The target was 5-carboxymethyl-2-hydroxymuconate isomerase from Gammaproteobacteria. Its site was a helical surface with adjoining loops, faced by a 90-residue helical minibinder. Every structure and binding outcome described here was computed, and none was measured.

Target sequence: MPHFIIDCSKHLLALRAENEVLRKIHTVAVASGLFDEGDIKVRLRPQAGGLVGGRQSSFIHVFAHIMQGRSMGQRRRLSTAVVAALAALFPDLPRIAMNITEFERATYVNRSMIGFESWPSSIGGTHDTE

Starting binder: MNEYEELIRQAQRLKRLSLDELKRRIDAFLERVERVFERFGRRYGGRSFTRFMRDFLDDFRRLVRAGDGDYPDYFDVLLIVLETVLEADR

Predicted starting complex, target first:
């Protein structure tokens, strides 16, 4: 269920292939130990243009959305690791940032949580893990 | 073995040390890491990278000196960066 959404100035992808960026963020998320690998979703949104302070400029911003329950320290270390890895991939780019927002557990639902295997019956259901 | 690979292996070994042993060795190790990151930054024009990593290494040093239980996570971040730099500087 964690989502890493990478807003990226499109021309930076001439320096690093999209899959290289996606794979690196996935690797960092796995290494954090905060998630099951199969739940991690990473996507890239290339931007044709962007302004910083009213001027055309390049930047990367990662919007991460994760389930509530991680500590402030765990979240800070995750964003630090992602920004550091991106800084190594794009060492000439000063504008790299990330923020983390949390899903409320009570309002988060995915298909497996309502899975047809677990509908009311005498047959046992499939258990899902976070 | 190149210098990034040496630093990666040393970081893995240092992460397994007791805190008391780590405190005795961490400064020399991080000074070497800082020099390597500065060379990488100069080669690829990465003043942003160099400043960011200097701040990160300063925080790392402070966590180890304080005995803060979060310092193993800083090793994990450092390993990610070293592996990324190794791949990029091939």

At the start, binder F40, F49, F52 and F56 lay along a target strip formed by T80, V83, A84, A87, A88 and P91. The binder's fourth helix ran alongside, with D70 and D73 paired to target R77 and E87 to target K24. Each mutant was compared with the template, meaning the best design up to that point. All swap positions refer to the binder.

The first mutant combined Y to K at position 44, F to W at 49 and F to V at 52, and was predicted to destabilize the complex. It could not be placed reliably on the target. Binder F49 had covered target A87, A88 and P91, and F52 had covered V83 and A84, so resizing both rings may have spoiled the fit.

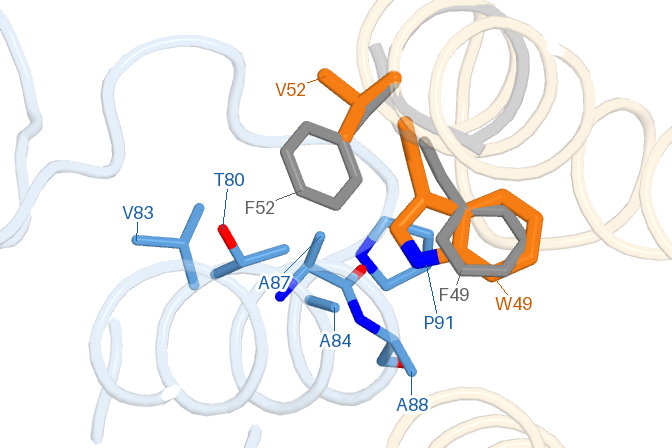
F to V at 52 and F to W at 49, overlaid on the template's pose near target V83, A84, A87, A88 and P91, with old side chains gray, new ones orange and target residues blue. Here and below, any dashes link polar atoms that lie close in one sampled model; a bond that most other predictions lack is treated as absent in the text.

Y to I at position 44, R to M at 47, D to N at 73 and A to G at 88 were together predicted to be damaging. No dependable binding mode emerged. Asparagine lacks the charge with which binder D73 had paired with target R77, a plausible cost, since the other residues had only grazed the target.

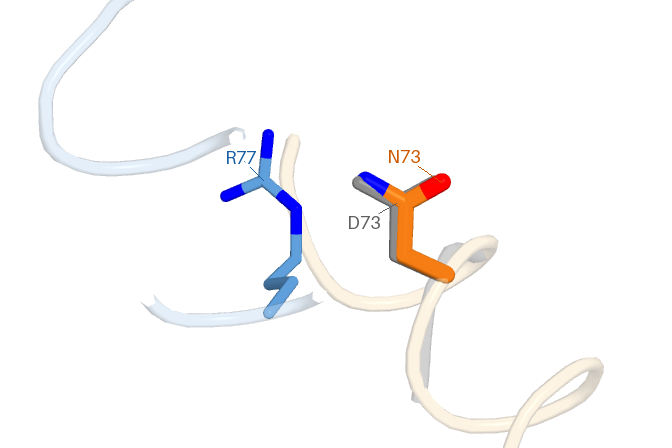
D to N at 73, overlaid on the template's pose beside target R77.

Pairing D to E at position 70 with A to V at 88 was predicted to stabilize the complex greatly. Binder V88 packed against target R16 and L89, where alanine had only brushed R16, and binder S48 gained a hydrogen bond to the target P91 backbone. E70 made little contact with target R77 in this model, so the added nonpolar packing seemed the likelier benefit. This mutant became the template.

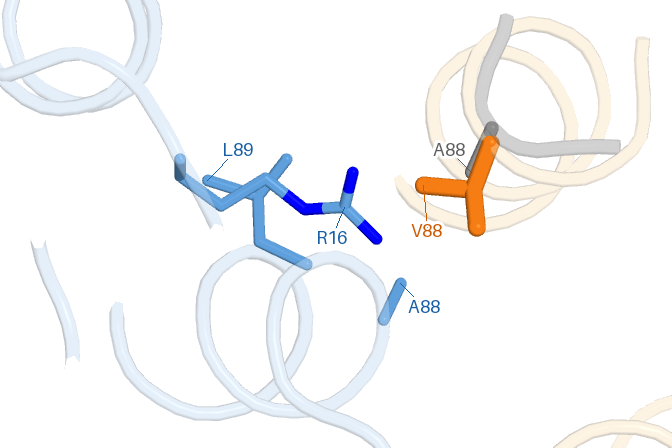
A to V at 88, with target R16, A88 and L89.

G to S at position 45, Y to L at 74, V to W at 77 and E to I at 87 were predicted to be severely damaging. The binder's placement became uncertain. Its V77 had sat against target A81, where tryptophan may not fit, and isoleucine could not keep the salt bridge to target K24.

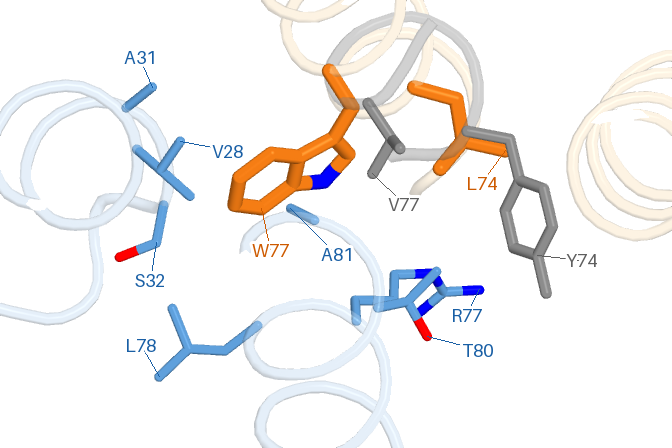
V to W at 77 and Y to L at 74, near target V28, R77, T80 and A81.

A mutant with G to D at position 45, D to E at 73 and E to W at 87 was predicted to be tolerated, with no clear gain. Binder E73 kept the salt bridge to target R77. W87 traded the bridge to target K24 for packing and a hydrogen bond with target E20, suggesting that this bridge was replaceable. The template was unchanged.

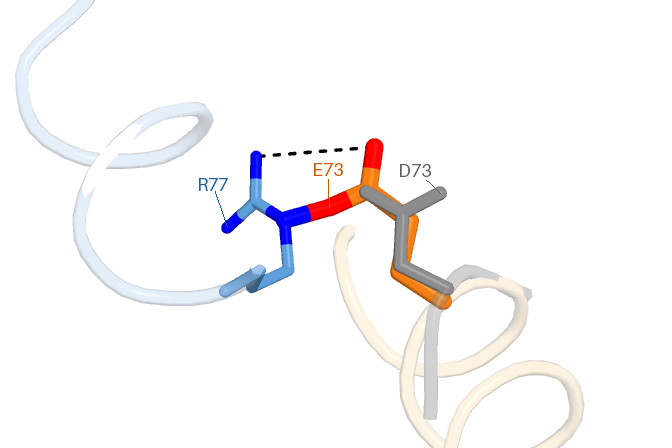
D to E at 73, beside target R77.

Next came G to K at position 45, R to G at 47, F to L at 75 and E to R at 83, a set predicted to be advantageous. Binder K45 and G47 only skimmed the target loop around P91, while L75 and R83 made no lasting contact, so the contacts did not explain the gain. All four swaps entered the template.

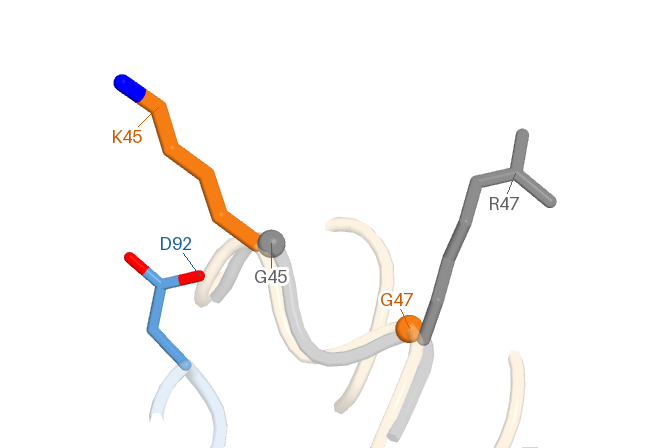
G to K at 45 and R to G at 47, near target D92.

G to T at position 46, F to M at 49, D to E at 73 and V to M at 81 were predicted to destabilize the complex strongly. No convincing arrangement was found. Binder E73 had been accepted earlier, so suspicion fell on the altered loop glycine, the lost ring over target P91 and the longer side chain facing target A84.

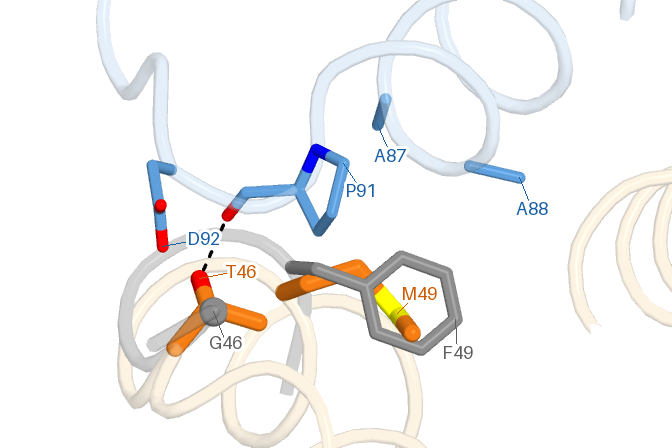
F to M at 49 and G to T at 46, with target A87, A88, P91 and D92.

Swapping G to A at both positions 46 and 47 was predicted to be very damaging. Binder A46 packed against target P91, while A47 lost its light contact there. Extra packing did not help, perhaps because the turn into the third helix needs backbone angles that glycine adopts most easily.

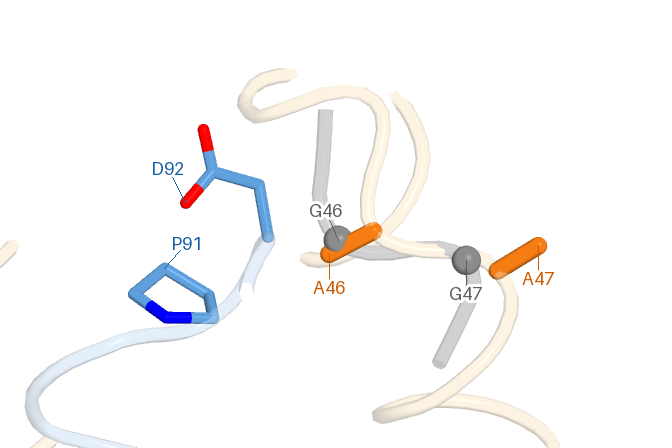
G to A at 46 and 47, beside target P91 and D92.

For F to L at position 40, E to A at 70, D to E at 73 and V to L at 81, the prediction was a large destabilization. The model settled on no trustworthy position. In the current template, binder E70 formed a salt bridge with target R77, which alanine could not. Leucine may also have covered target P91 less well at 40 and crowded target A84 at 81.

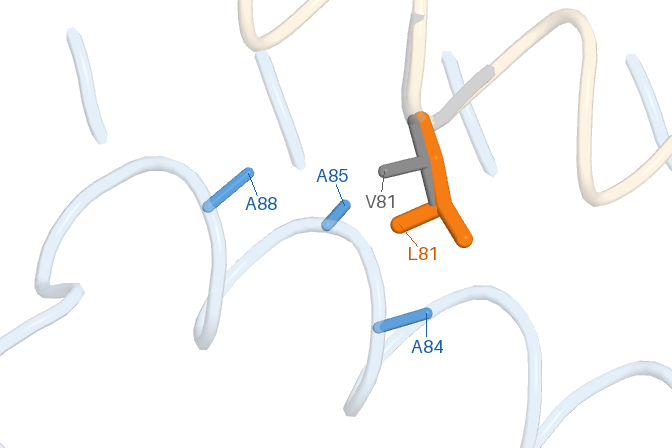
V to L at 81, overlaid on the template's pose near target A84, A85 and A88.

Y to S at position 71, I to V at 80 and V to A at 81 were predicted to be highly advantageous. Binder V80 kept its contact with target V28 and also reached target A81 and A85, while binder A81 only grazed target A84 and S71 stayed off the interface. Binder Y74 and V77 gained packing on target R77, and V77 on T80 too, although the S48 hydrogen bond was lost. Smaller side chains probably let the helix settle closer. All three swaps were carried forward.

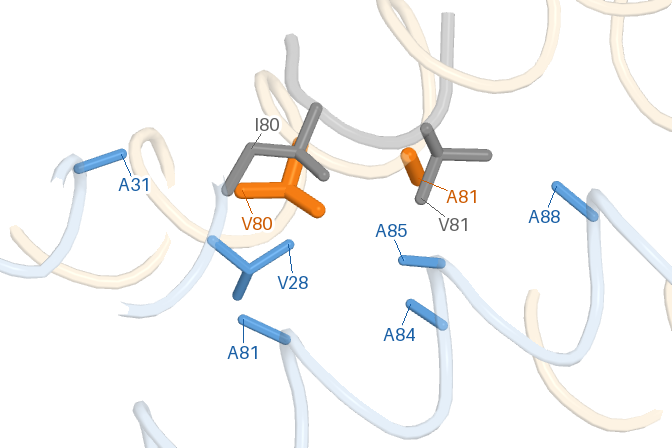
I to V at 80 and V to A at 81, facing target V28, A81, A84 and A85.

R to A at position 9, D to E at 20, Y to R at 44 and S to Y at 48 were predicted to leave stability about the same. Binder Y48 extended its packing from target P94 to D92 and L93. R44 still lay against target P91 but brought a positive charge near target R16, possibly cancelling any benefit. The other swaps lay outside the interface, and none was kept.

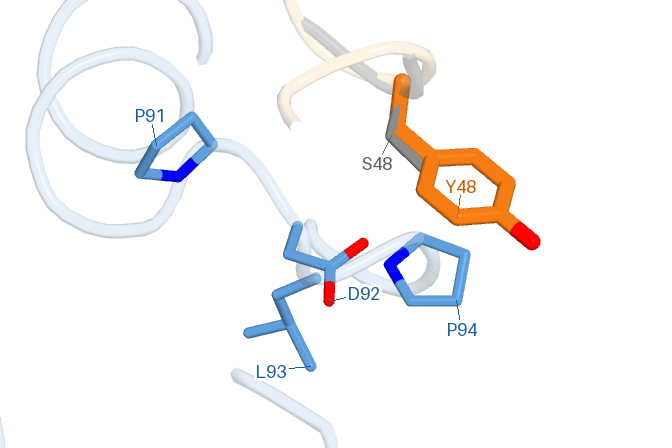
S to Y at 48, along target P91, D92, L93 and P94.

The mutant carrying D to N at position 59, V to N at 77 and T to S at 84 was predicted to be much less stable in complex. Binder S84 kept the hydrogen bond to target K24 but lost threonine's packing on K24, A85, A88 and L89, suggesting that the methyl group mattered. N77 no longer packed on target R77 and put a polar amide against target A81. N59 lost a faint contact with target R76.

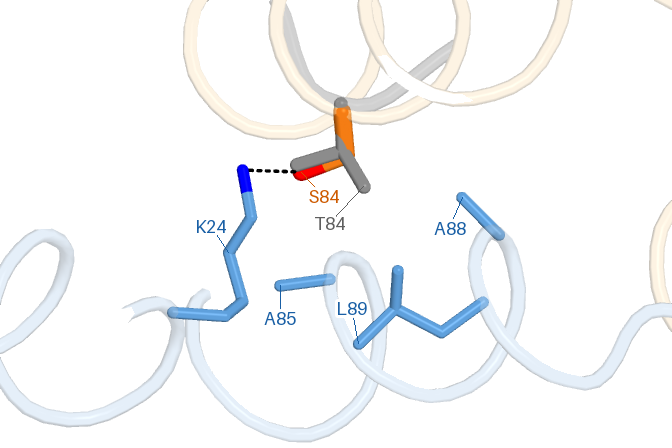
T to S at 84, with target K24, A85, A88 and L89.

D to G at position 55, E to D at 70 and V to A at 85 were predicted to be tolerated. The shorter binder D70 gave up the salt bridge to target R77, positions 55 and 85 had little or no contact, and binder F40 gained packing on target A88. The bridge from 70 thus seemed dispensable here. The template stayed as it was.

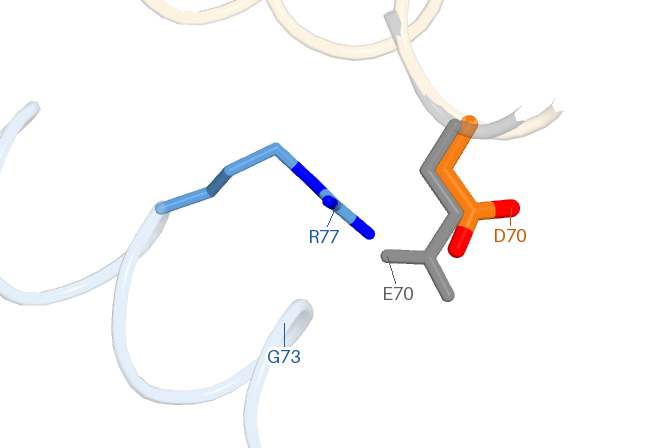
E to D at 70, near target G73 and R77.

With K to R at position 45, F to N at 56 and E to N at 70, the complex was predicted to be destabilized. Binder N56 scarcely reached target T80, N70 lost the bridge to target R77, and F49 lost a backbone hydrogen bond with target P91. Since losing that bridge had just been tolerated, the missing ring or missing negative charge seemed likelier causes.

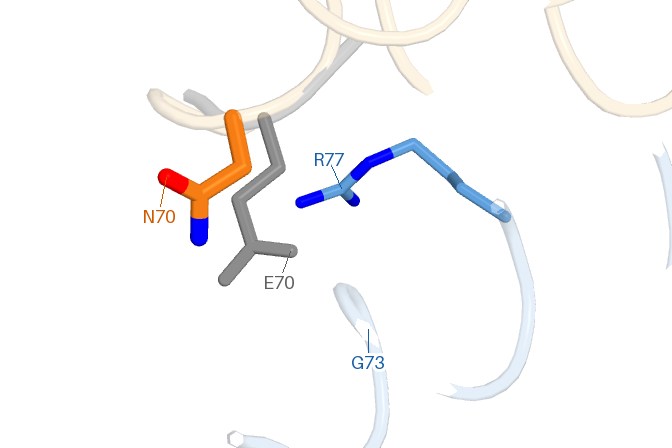
E to N at 70, near target G73 and R77.

F to N at position 52, D to Q at 59, V to L at 80 and V to L at 88 were predicted to do heavy damage. No reliable complex formed in the model. Asparagine is a poor match for target V83 and A84, and the leucines may have been too long for the spaces by target V28 and L89.

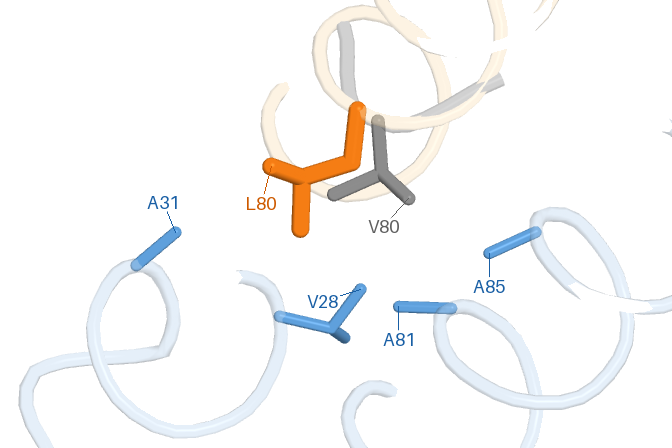
V to L at 80, overlaid on the template's pose near target V28, A81 and A85.

Combining K to R at position 45, F to A at 52, V to H at 85 and V to L at 88 was predicted to destabilize the complex sharply. The binder's position was left in doubt. Alanine would leave target V83 and A84 largely uncovered, though the bulkier residues near target A88 and L89 could share the blame.

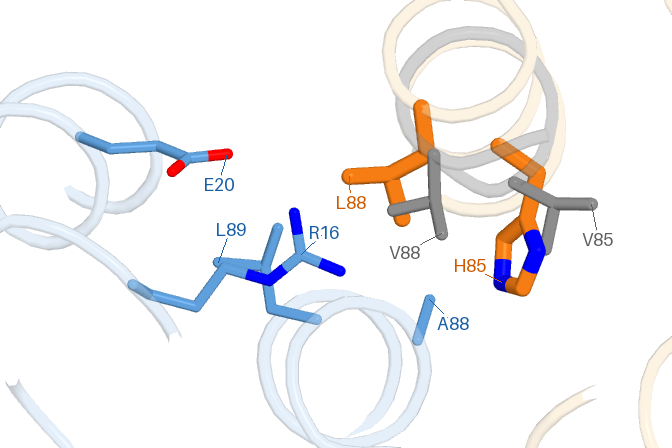
V to L at 88 and V to H at 85, overlaid on the template's pose near target R16, A88 and L89.

G to K at position 46, Y to M at 74, V to S at 77 and V to L at 80 were predicted to be strongly damaging. This mutant had no credible placement. It removed the loop glycine and altered residues that had packed on target R77, T80, A81 and V28, so no single cause could be picked out.

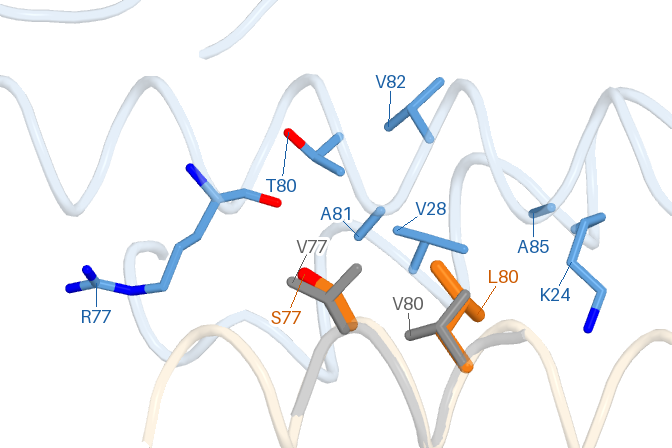
V to L at 80 and V to S at 77, overlaid on the template's pose near target V28, R77, T80 and A81.

The best design overall was the template with K45, G47, E70, S71, L75, V80, A81, R83 and V88. Its interface was modelled with confidence, and it was predicted to form a far more stable complex than the starting binder.

Final binder: MNEYEELIRQAQRLKRLSLDELKRRIDAFLERVERVFERFGRRYKGGSFTRFMRDFLDDFRRLVRAGDGESPDYLDVLLVALRTVLEVDR

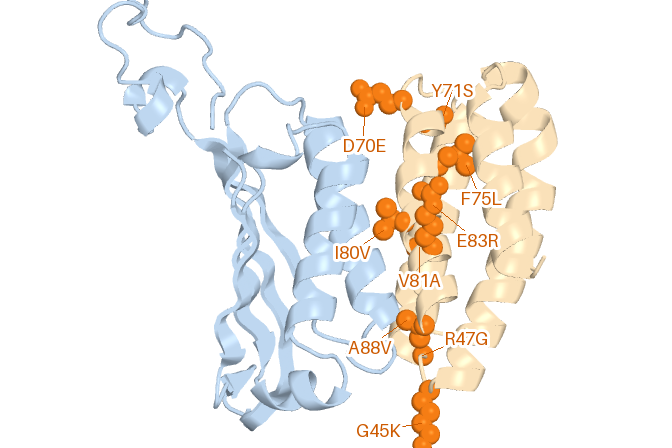
The whole final complex, with the target pale blue, the binder pale orange and side chains that differ from the start as orange spheres.

Because swaps came in groups, the preferences at single positions remained inferences. The predictions favored phenylalanines at binder 40, 49, 52 and 56 over the target's nonpolar strip from T80 to P91, with glycine at 46 beside the target loop. On the fourth helix they favored compact side chains against the alanine-rich surface: valine at 77 and 80, alanine at 81, valine at 88 against target L89, and threonine at 84 for both packing and a hydrogen bond to target K24. Target R77 was best met by an acid at binder 73, supported by Y74 and an acid at 70, while binder 48 and 87 accepted more variety.

The predictions argued against replacing the phenylalanines, adding a side chain at 46, putting polar or bulky residues at 77, and placing leucine or longer chains at 80, 81 or 88.